Researcher: The binder covers a short acidic helix and neighbouring loops on a bacterial 2Fe-2S ferredoxin-type domain-containing protein.

The target sequence is MGKNPYMTSEAPALPTKPYTVRVKGTDVVILVDPAKLPEADHGQEGSLLTILMANGVDVEHVCGGVCACSTCHIYLSKGDAATNEASDDELDMLDTAPALKPTSRLACQCVPTGASDIEVELPSWNRNAVKEGH

The starting minibinder is GLSEEEIRLIRRVMIEAKRIVRAELAAEGHHHHHSAAEIERMREFYFRYLMRQHGMFYGAKFYKRLFEEYKDVQ

Structure prediction before any mutation:
């Protein structure tokens, strides 16, 4: 199927069902209501970056959530099938991240569909020392 | 085009990626179920990773084409 030039084909589908996001190793459980998605100040609407930031989980996003860095790197430990597929741009940027795993995603690009609950794991370290807060 | 040396490396990397995935699935134990699609994504991840370890730097689109072309090698 060819791309329709009038579609915003780069924007992933937003969830249509409620789901939860749990941050592994913490007590954080976020109920995501698709009727009340948080505003996308740091990344795209519906992305894990937007959801986590709106709910008090401070995820690094040096590029502001535009897929121009890998600082929003997370591990999608559960619910991979209930998220959009990583784009070529996301994969290219992920290749620059340390400690990659098969579950690695950029939180700013990962938009859950609502088909299942989601579990994320934050990397145990801050790898952005050369760009950190300066 | 790819040289014969590059093709031999790609085939070797593909075999190693499959080996790594098999070892990881075995280490997860007896009650984990992965779809064929999940296993293929794991193989593609390790293919990209190993290609980069060998200095073969490409964009995601070309890695995907190589993976699709060579994923059935033995």
């Amino acid at each position: 199927m060819g791309k329709n030039p009038y579609m915003t084909s780069e924007a992933p589908a937003l969830p249509t069902k409620p789901y939860t996001v749990r941050v592994k190793g913490t007590d954080v459980v976020i109920l995501v209501d698709p009727a009340k998605l948080p505003e996308a100040d740091h990344g795209q609407e519906g992305s894990l970056l937007t959801i986590l930031m709106a709910n008090g989980v401070d995820v690094e996003h040096v590029c502001g959530g535009v897929c121009a860095c890998s600082t929003c790197h997370i591990y999608l430990s559960k619910g991979d099938a209930a998220t959009n597929e990583a784009s070529d741009d996301e994969l290219d940027m992920l290749d620059t991240a340390p400690a990659l795993k098969p579950t690695s995603r950029l939180a700013c690009q990962c938009v859950p569909t609502g088909a299942s609950d989601i579990e994320v794991e934050l990397p145990s370290w801050n790898r952005n020392a050369v760009k950190e807060g300066h | 085009g790819l040289s014969e040396e590059e093709i031999r490396l790609i085939r070797r990397v593909m075999i190693e990626a499959k080996r790594i995935v098999r070892a990881e699935l075995a280490a997860e134990g007896h009650h984990h179920h992965h779809s064929a699609a999940e296993i293929e994504r794991m193989r593609e991840f390790y293919f990209r990773y190993l290609m980069r370890q060998h200095g073969m730097f490409y964009g995601a689109k070309f890695y995907k084409r190589l993976f699709e072309e060579y994923k059935d090698v033995q």

How do they meet?

Modeller: All structures and outcomes here come from prediction, not measurement. The binder's second helix sets Phe45 and Tyr46 against the target's loop around Pro102, while Arg41, Arg48 and Arg52 reach target Asp80 and Asp95. Its third helix brings Ala60, Lys61 and Lys64 to target Asp88. This design is our first baseline.

Researcher: What does p.Glu44Arg + p.Met56Ile + p.Gly59Ser do?

Modeller: Predicted binding is essentially unchanged, so the baseline stays. Position 44 in the second helix and loop position 56 have no lasting target contact before or after. Loop residue Ser59 only grazes target Asp92, as glycine did.

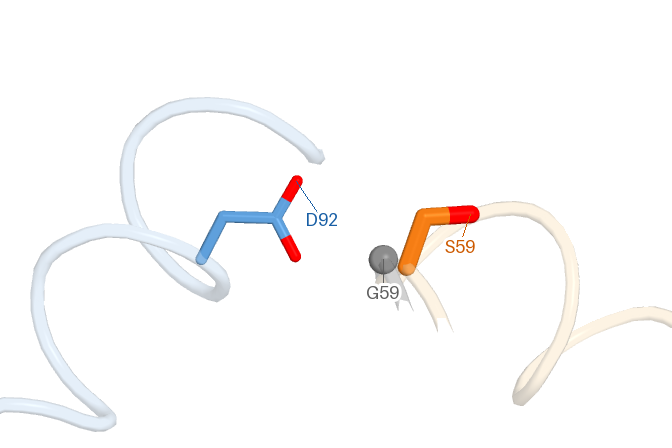
The p.Gly59Ser change beside target Asp92, with old side chains gray, new ones orange and target residues blue. Throughout, dashed lines are the polar contacts of just the one model drawn; only those that persist from model to model count as bonds in the text.

Researcher: And p.Ala37Glu + p.Phe45Arg + p.Lys64Leu?

Modeller: This mutant is predicted to diminish binding sharply, with no reliable placement on the target. Ala37 made no steady contact, but Phe45 lay against target Leu100, Lys101 and Pro102, and Lys64 formed a salt bridge with target Asp88. Trading a nonpolar ring for a charge, and a charge for leucine, probably mismatches both sites.

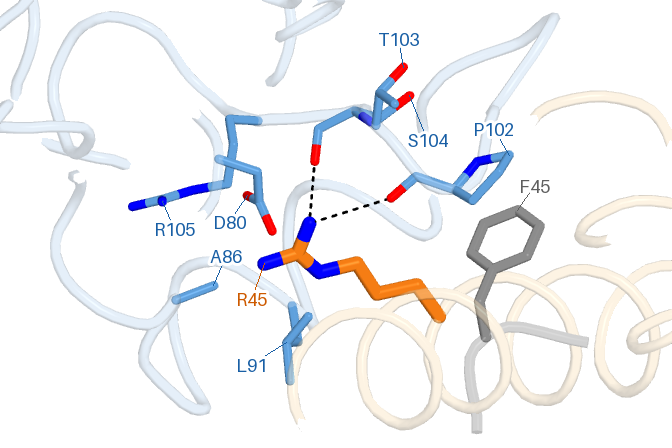
The p.Phe45Arg change among target Asp80, Leu91, Pro102 and Arg105.

Researcher: How about p.Arg52Asn + p.Gly59Val + p.Ala60Tyr?

Modeller: A large drop in binding is predicted, and the complex becomes uncertain. Arg52 rested on target Asp95, which the shorter asparagine may not reach. Ala60 nestled against target Asp88 and Leu91, its backbone hydrogen-bonded to target Asp92. Tyrosine there, with valine next door, could crowd that close approach.

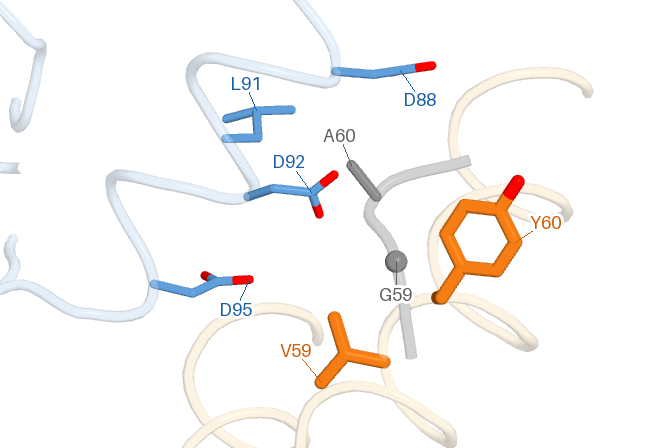
The p.Ala60Tyr and p.Gly59Val changes overlaid on the earlier pose, near target Asp88, Leu91 and Asp92.

Researcher: What comes of p.Glu38Gln + p.Arg43Lys + p.Tyr58Lys?

Modeller: Binding is predicted to hold level, and we keep the baseline. In the second helix, Gln38 gains a hydrogen bond to target Asp80, while Arg48 loses one to the backbone of target Leu91, perhaps an even trade. Positions 43 and 58 remain without steady contacts.

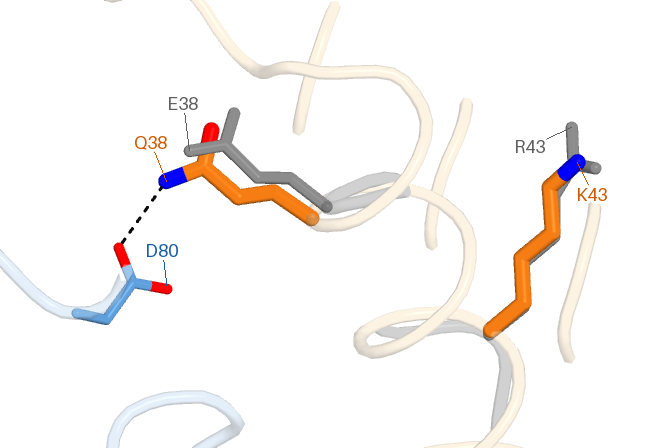
The p.Glu38Gln and p.Arg43Lys changes, shown with target Asp80.

Researcher: What about p.Phe45His + p.Lys61Tyr + p.Lys64Arg?

Modeller: These are predicted to diminish binding greatly, leaving no trustworthy pose. Histidine is smaller and more polar than Phe45, so it may cover the target's Pro102 loop poorly. Both lysines met target Asp88, and only position 64 keeps its charge. Their separate effects are unknown.

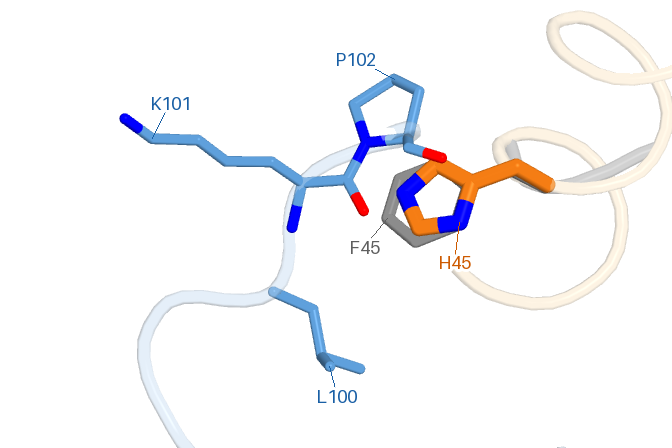
The p.Phe45His change overlaid on the earlier pose, beside target Leu100, Lys101 and Pro102.

Researcher: Take p.Arg41Lys + p.Met42Arg + p.Ala60Val.

Modeller: The combination is predicted to boost binding and becomes the baseline. Arg42 lies against target Pro102, which methionine only brushed. Val60 keeps alanine's contacts and adds packing against target Asp92, and Arg52 gains a hydrogen bond to the backbone of target Asp95. Closer packing may outweigh two losses: Lys41 only skims target Asp80, where arginine made a salt bridge, and Arg48 gives up its hydrogen bond to target Leu91.

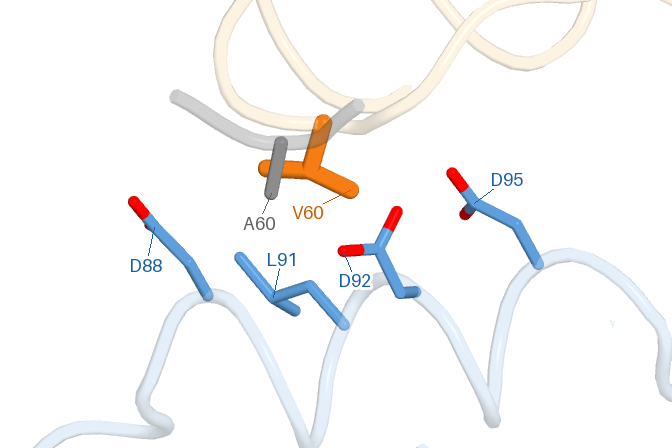
The p.Ala60Val change with target Asp88, Leu91, Asp92 and Asp95.

Researcher: What happens with p.Gly59Ser + p.Val60Ala + p.Tyr63Gly?

Modeller: The prediction is a boost in binding, so this mutant takes over as baseline. Ala60 returns to its original contacts, Ser59 still just grazes target Asp92, and third-helix position 63 loses a faint touch on target Asp95. Those contacts don't explain the gain, though valine is evidently dispensable. In this baseline, Lys41 forms a salt bridge with target Asp80.

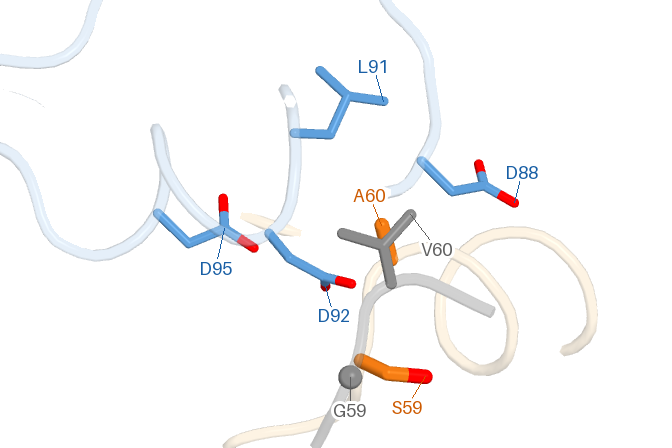
The p.Val60Ala and p.Gly59Ser changes near target Asp88, Leu91 and Asp92.

Researcher: How does p.Lys41His + p.Tyr46Ile + p.Lys64Val fare?

Modeller: It is predicted to diminish binding severely, and no dependable complex emerges. The lysines paired with target Asp80 and Asp88, and neither valine nor mostly neutral histidine supplies their charge. Isoleucine also lacks the flat ring that Tyr46 laid against target Pro102. Any of these losses could contribute.

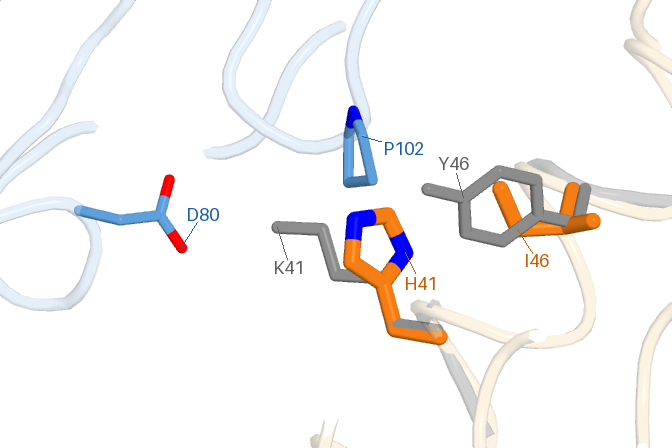
The p.Lys41His and p.Tyr46Ile changes overlaid on the earlier pose, with target Asp80 and Pro102.

Researcher: And p.Lys41Ile + p.Phe45Ser + p.Lys64Gly?

Modeller: Predicted binding falls steeply, with the binder's position unresolved. The same two salt bridges lose their positive partners, and serine is probably too small to replace Phe45 on the target's loop. Glycine may also loosen the third helix.

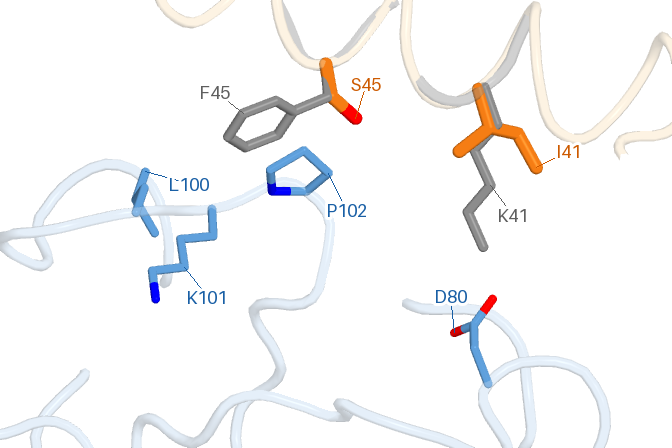
The p.Phe45Ser and p.Lys41Ile changes overlaid on the earlier pose, with target Asp80, Leu100, Lys101 and Pro102.

Researcher: What of p.Phe45Arg + p.Tyr46Glu + p.Lys64Glu?

Modeller: Together they are predicted to diminish binding heavily, without a credible pose. Both rings that met target Pro102 become charged groups, which are costly to bury. Glu64 would face target Asp88, likely turning attraction into repulsion.

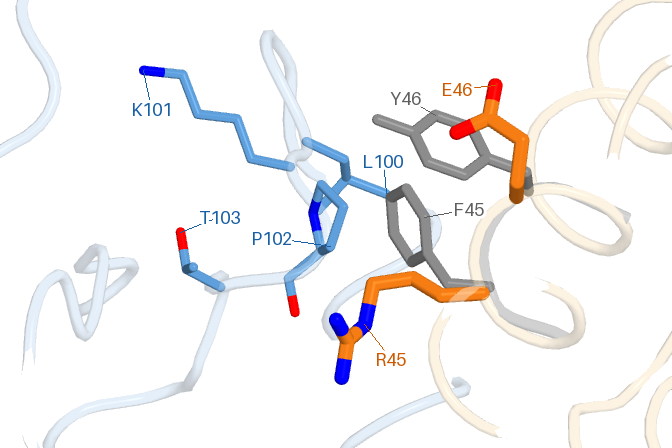
The p.Phe45Arg and p.Tyr46Glu changes overlaid on the earlier pose, beside target Leu100, Lys101 and Pro102.

Researcher: What does p.Arg42Val + p.Glu44Met + p.Met56Leu give?

Modeller: A predicted boost in binding, making it the new baseline. Val42 leans on target Pro102 as arginine did, and a compact nonpolar group may suit the proline ring better. Positions 44 and 56 still make no lasting contact, but they change too, so valine cannot take sole credit.

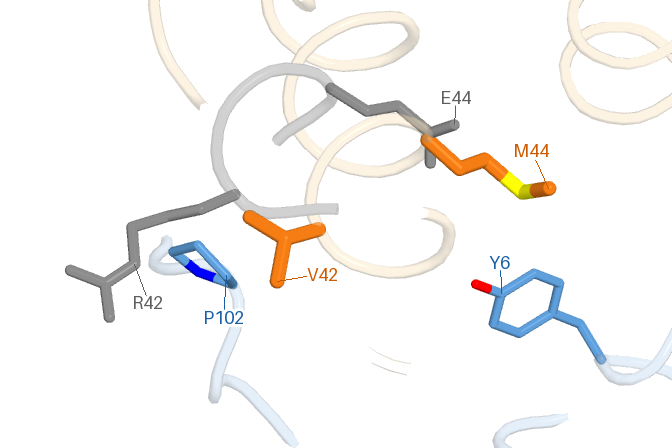
The p.Arg42Val and p.Glu44Met changes with target Tyr6 and Pro102.

Researcher: Consider p.Ala37Ser + p.Glu40Gln + p.Phe45Leu.

Modeller: This is predicted to diminish binding markedly, and the docking is unreliable. Second-helix positions 37 and 40 had no steady target contact, so suspicion falls on position 45. Leucine is nonpolar too, which suggests that the target's Pro102 loop needs the breadth and shape of phenylalanine's ring.

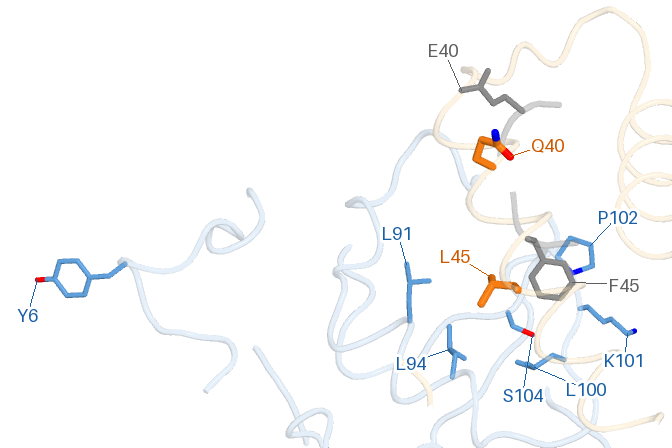
The p.Phe45Leu and p.Glu40Gln changes, shown with target Leu91, Leu100, Lys101 and Pro102.

Researcher: How about p.Lys41Glu + p.Tyr46Glu + p.Glu68Gly?

Modeller: Much weaker binding is expected, with no convincing arrangement of the pair. Glu41 would put a negative charge where lysine paired with target Asp80, and Glu46 removes the ring from target Pro102. Both are plausible causes. Glu68, in the third helix, had no steady contact to lose.

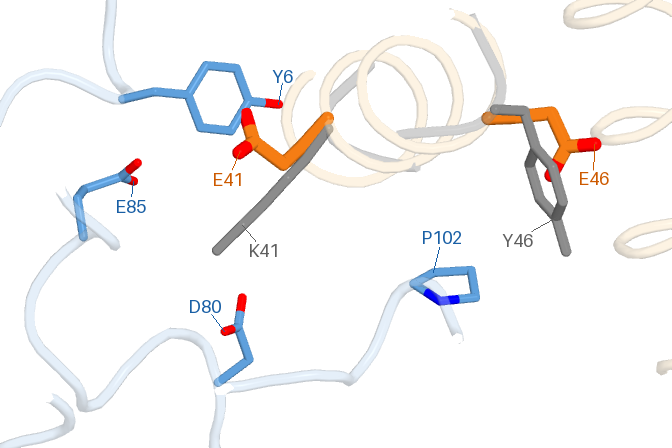
The p.Lys41Glu and p.Tyr46Glu changes overlaid on the earlier pose, with target Asp80, Glu85 and Pro102.

Researcher: And p.Glu40Lys + p.Lys61Ala + p.Lys64Ser?

Modeller: The mutant is predicted to diminish binding substantially. Position 40 stays off the target, and Ala61 brushes target Asp88 as lightly as lysine does in this baseline. Ser64, however, loses the salt bridge to that aspartate and makes nothing in its place, the likeliest cause.

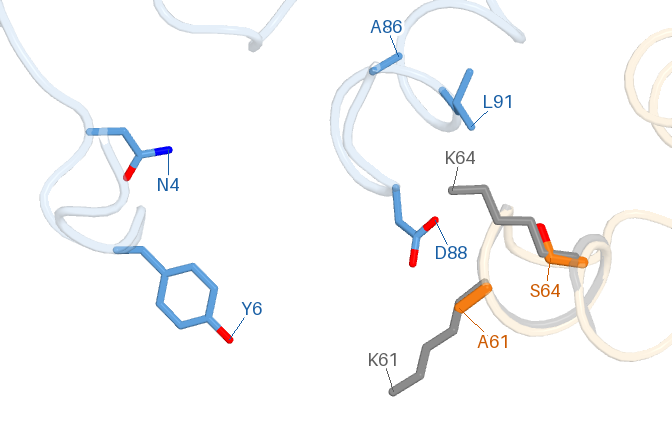
The p.Lys64Ser and p.Lys61Ala changes near target Ala86, Asp88 and Leu91.

Researcher: What follows from p.Lys41Ile + p.Tyr46Val + p.Lys61His?

Modeller: Binding is predicted to diminish a great deal, and the pose is in doubt. Isoleucine cannot pair with target Asp80, and valine offers target Pro102 less surface than tyrosine. Lys61 was only marginally in contact, so the other two changes probably matter more.

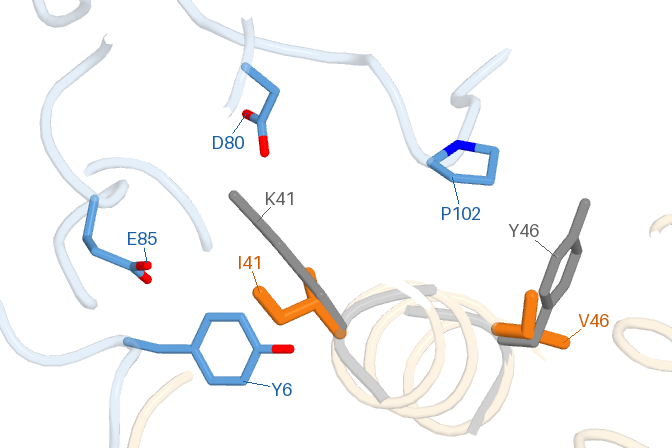
The p.Lys41Ile and p.Tyr46Val changes overlaid on the earlier pose, with target Asp80, Glu85 and Pro102.

Researcher: What about p.Arg48Ile + p.Arg52Ser + p.Arg65Ser?

Modeller: A major loss of binding is predicted, with no secure placement. Arg48 made a salt bridge with target Asp95, while Arg52 lay against that residue and hydrogen-bonded to its backbone. Short, neutral replacements presumably cannot hold it. Third-helix Arg65 had no regular partner, though its charge may have helped near this acidic surface.

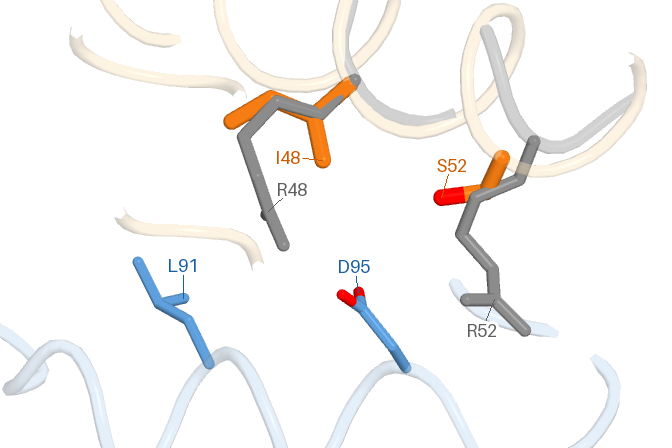
The p.Arg52Ser and p.Arg48Ile changes overlaid on the earlier pose, with target Leu91 and Asp95.

Researcher: And p.Ala17Ile + p.Phe45Arg + p.Lys64Arg?

Modeller: These changes are predicted to diminish binding strongly. The binder shifts, with first-helix position 17 still clear of the target. Arg45 pairs with target Asp80 but sits near the like charge of target Arg105, and Arg64 bridges target Glu85 and Asp88. Binder Glu28 and His34 pick up contacts, while Lys41 loses its salt bridge and Val42 and Arg52 their packing. The new contacts apparently cannot make up for the original fit.

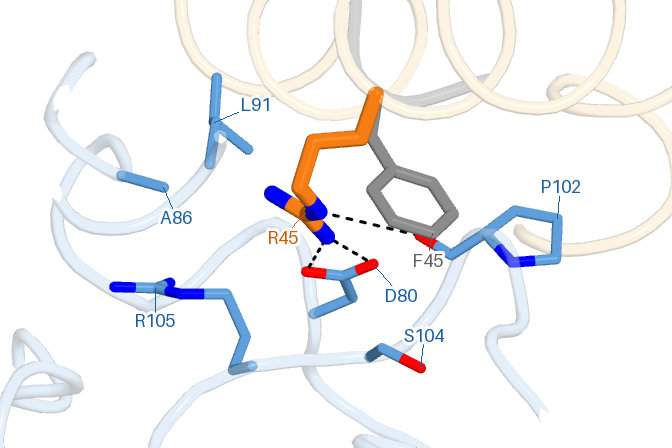
The p.Phe45Arg change with target Asp80, Pro102 and Arg105, the old binder overlaid on the new pose.

Researcher: Which design is best overall?

Modeller: The standing baseline, which has a confidently modelled interface and is predicted to bind far better than the start. It carries p.Arg41Lys + p.Met42Val + p.Glu44Met + p.Met56Leu + p.Gly59Ser + p.Tyr63Gly.

Its sequence is GLSEEEIRLIRRVMIEAKRIVRAELAAEGHHHHHSAAEIEKVRMFYFRYLMRQHGLFYSAKFGKRLFEEYKDVQ

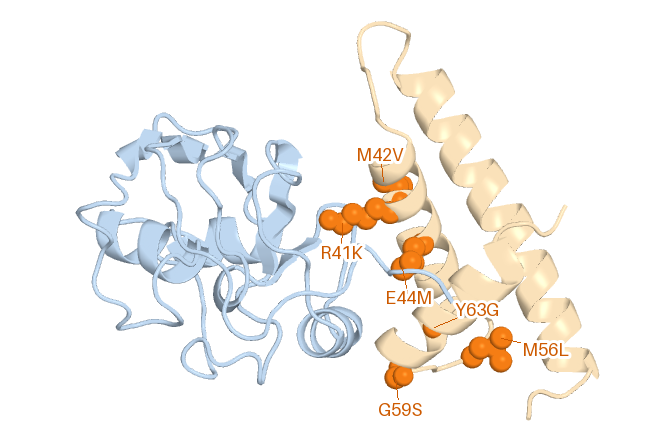
The whole final complex, with the target pale blue, the binder pale orange and side chains that differ from the start as orange spheres.

Researcher: So what does this target want from a binder?

Modeller: The predictions favor nonpolar cover for the target's Leu100 to Pro102 loop, with positive charges meeting its aspartates. On the binder, that means Phe45 and Tyr46 against the loop, with Val42 alongside. Lys41 pairs with target Asp80, Arg48 and Arg52 hold target Asp95, and Lys64 pairs with target Asp88. Position 60 suits a small residue, alanine or valine, whose backbone can reach target Asp92.

They argue against replacing either ring, even with a nonpolar side chain, against neutral or acidic residues in place of those positive charges, and against bulk at position 60. Every mutant altering Phe45, Tyr46 or Lys64 is predicted to bind much worse, even with arginine at 64. Since the changes always come in groups, each position's role remains an inference.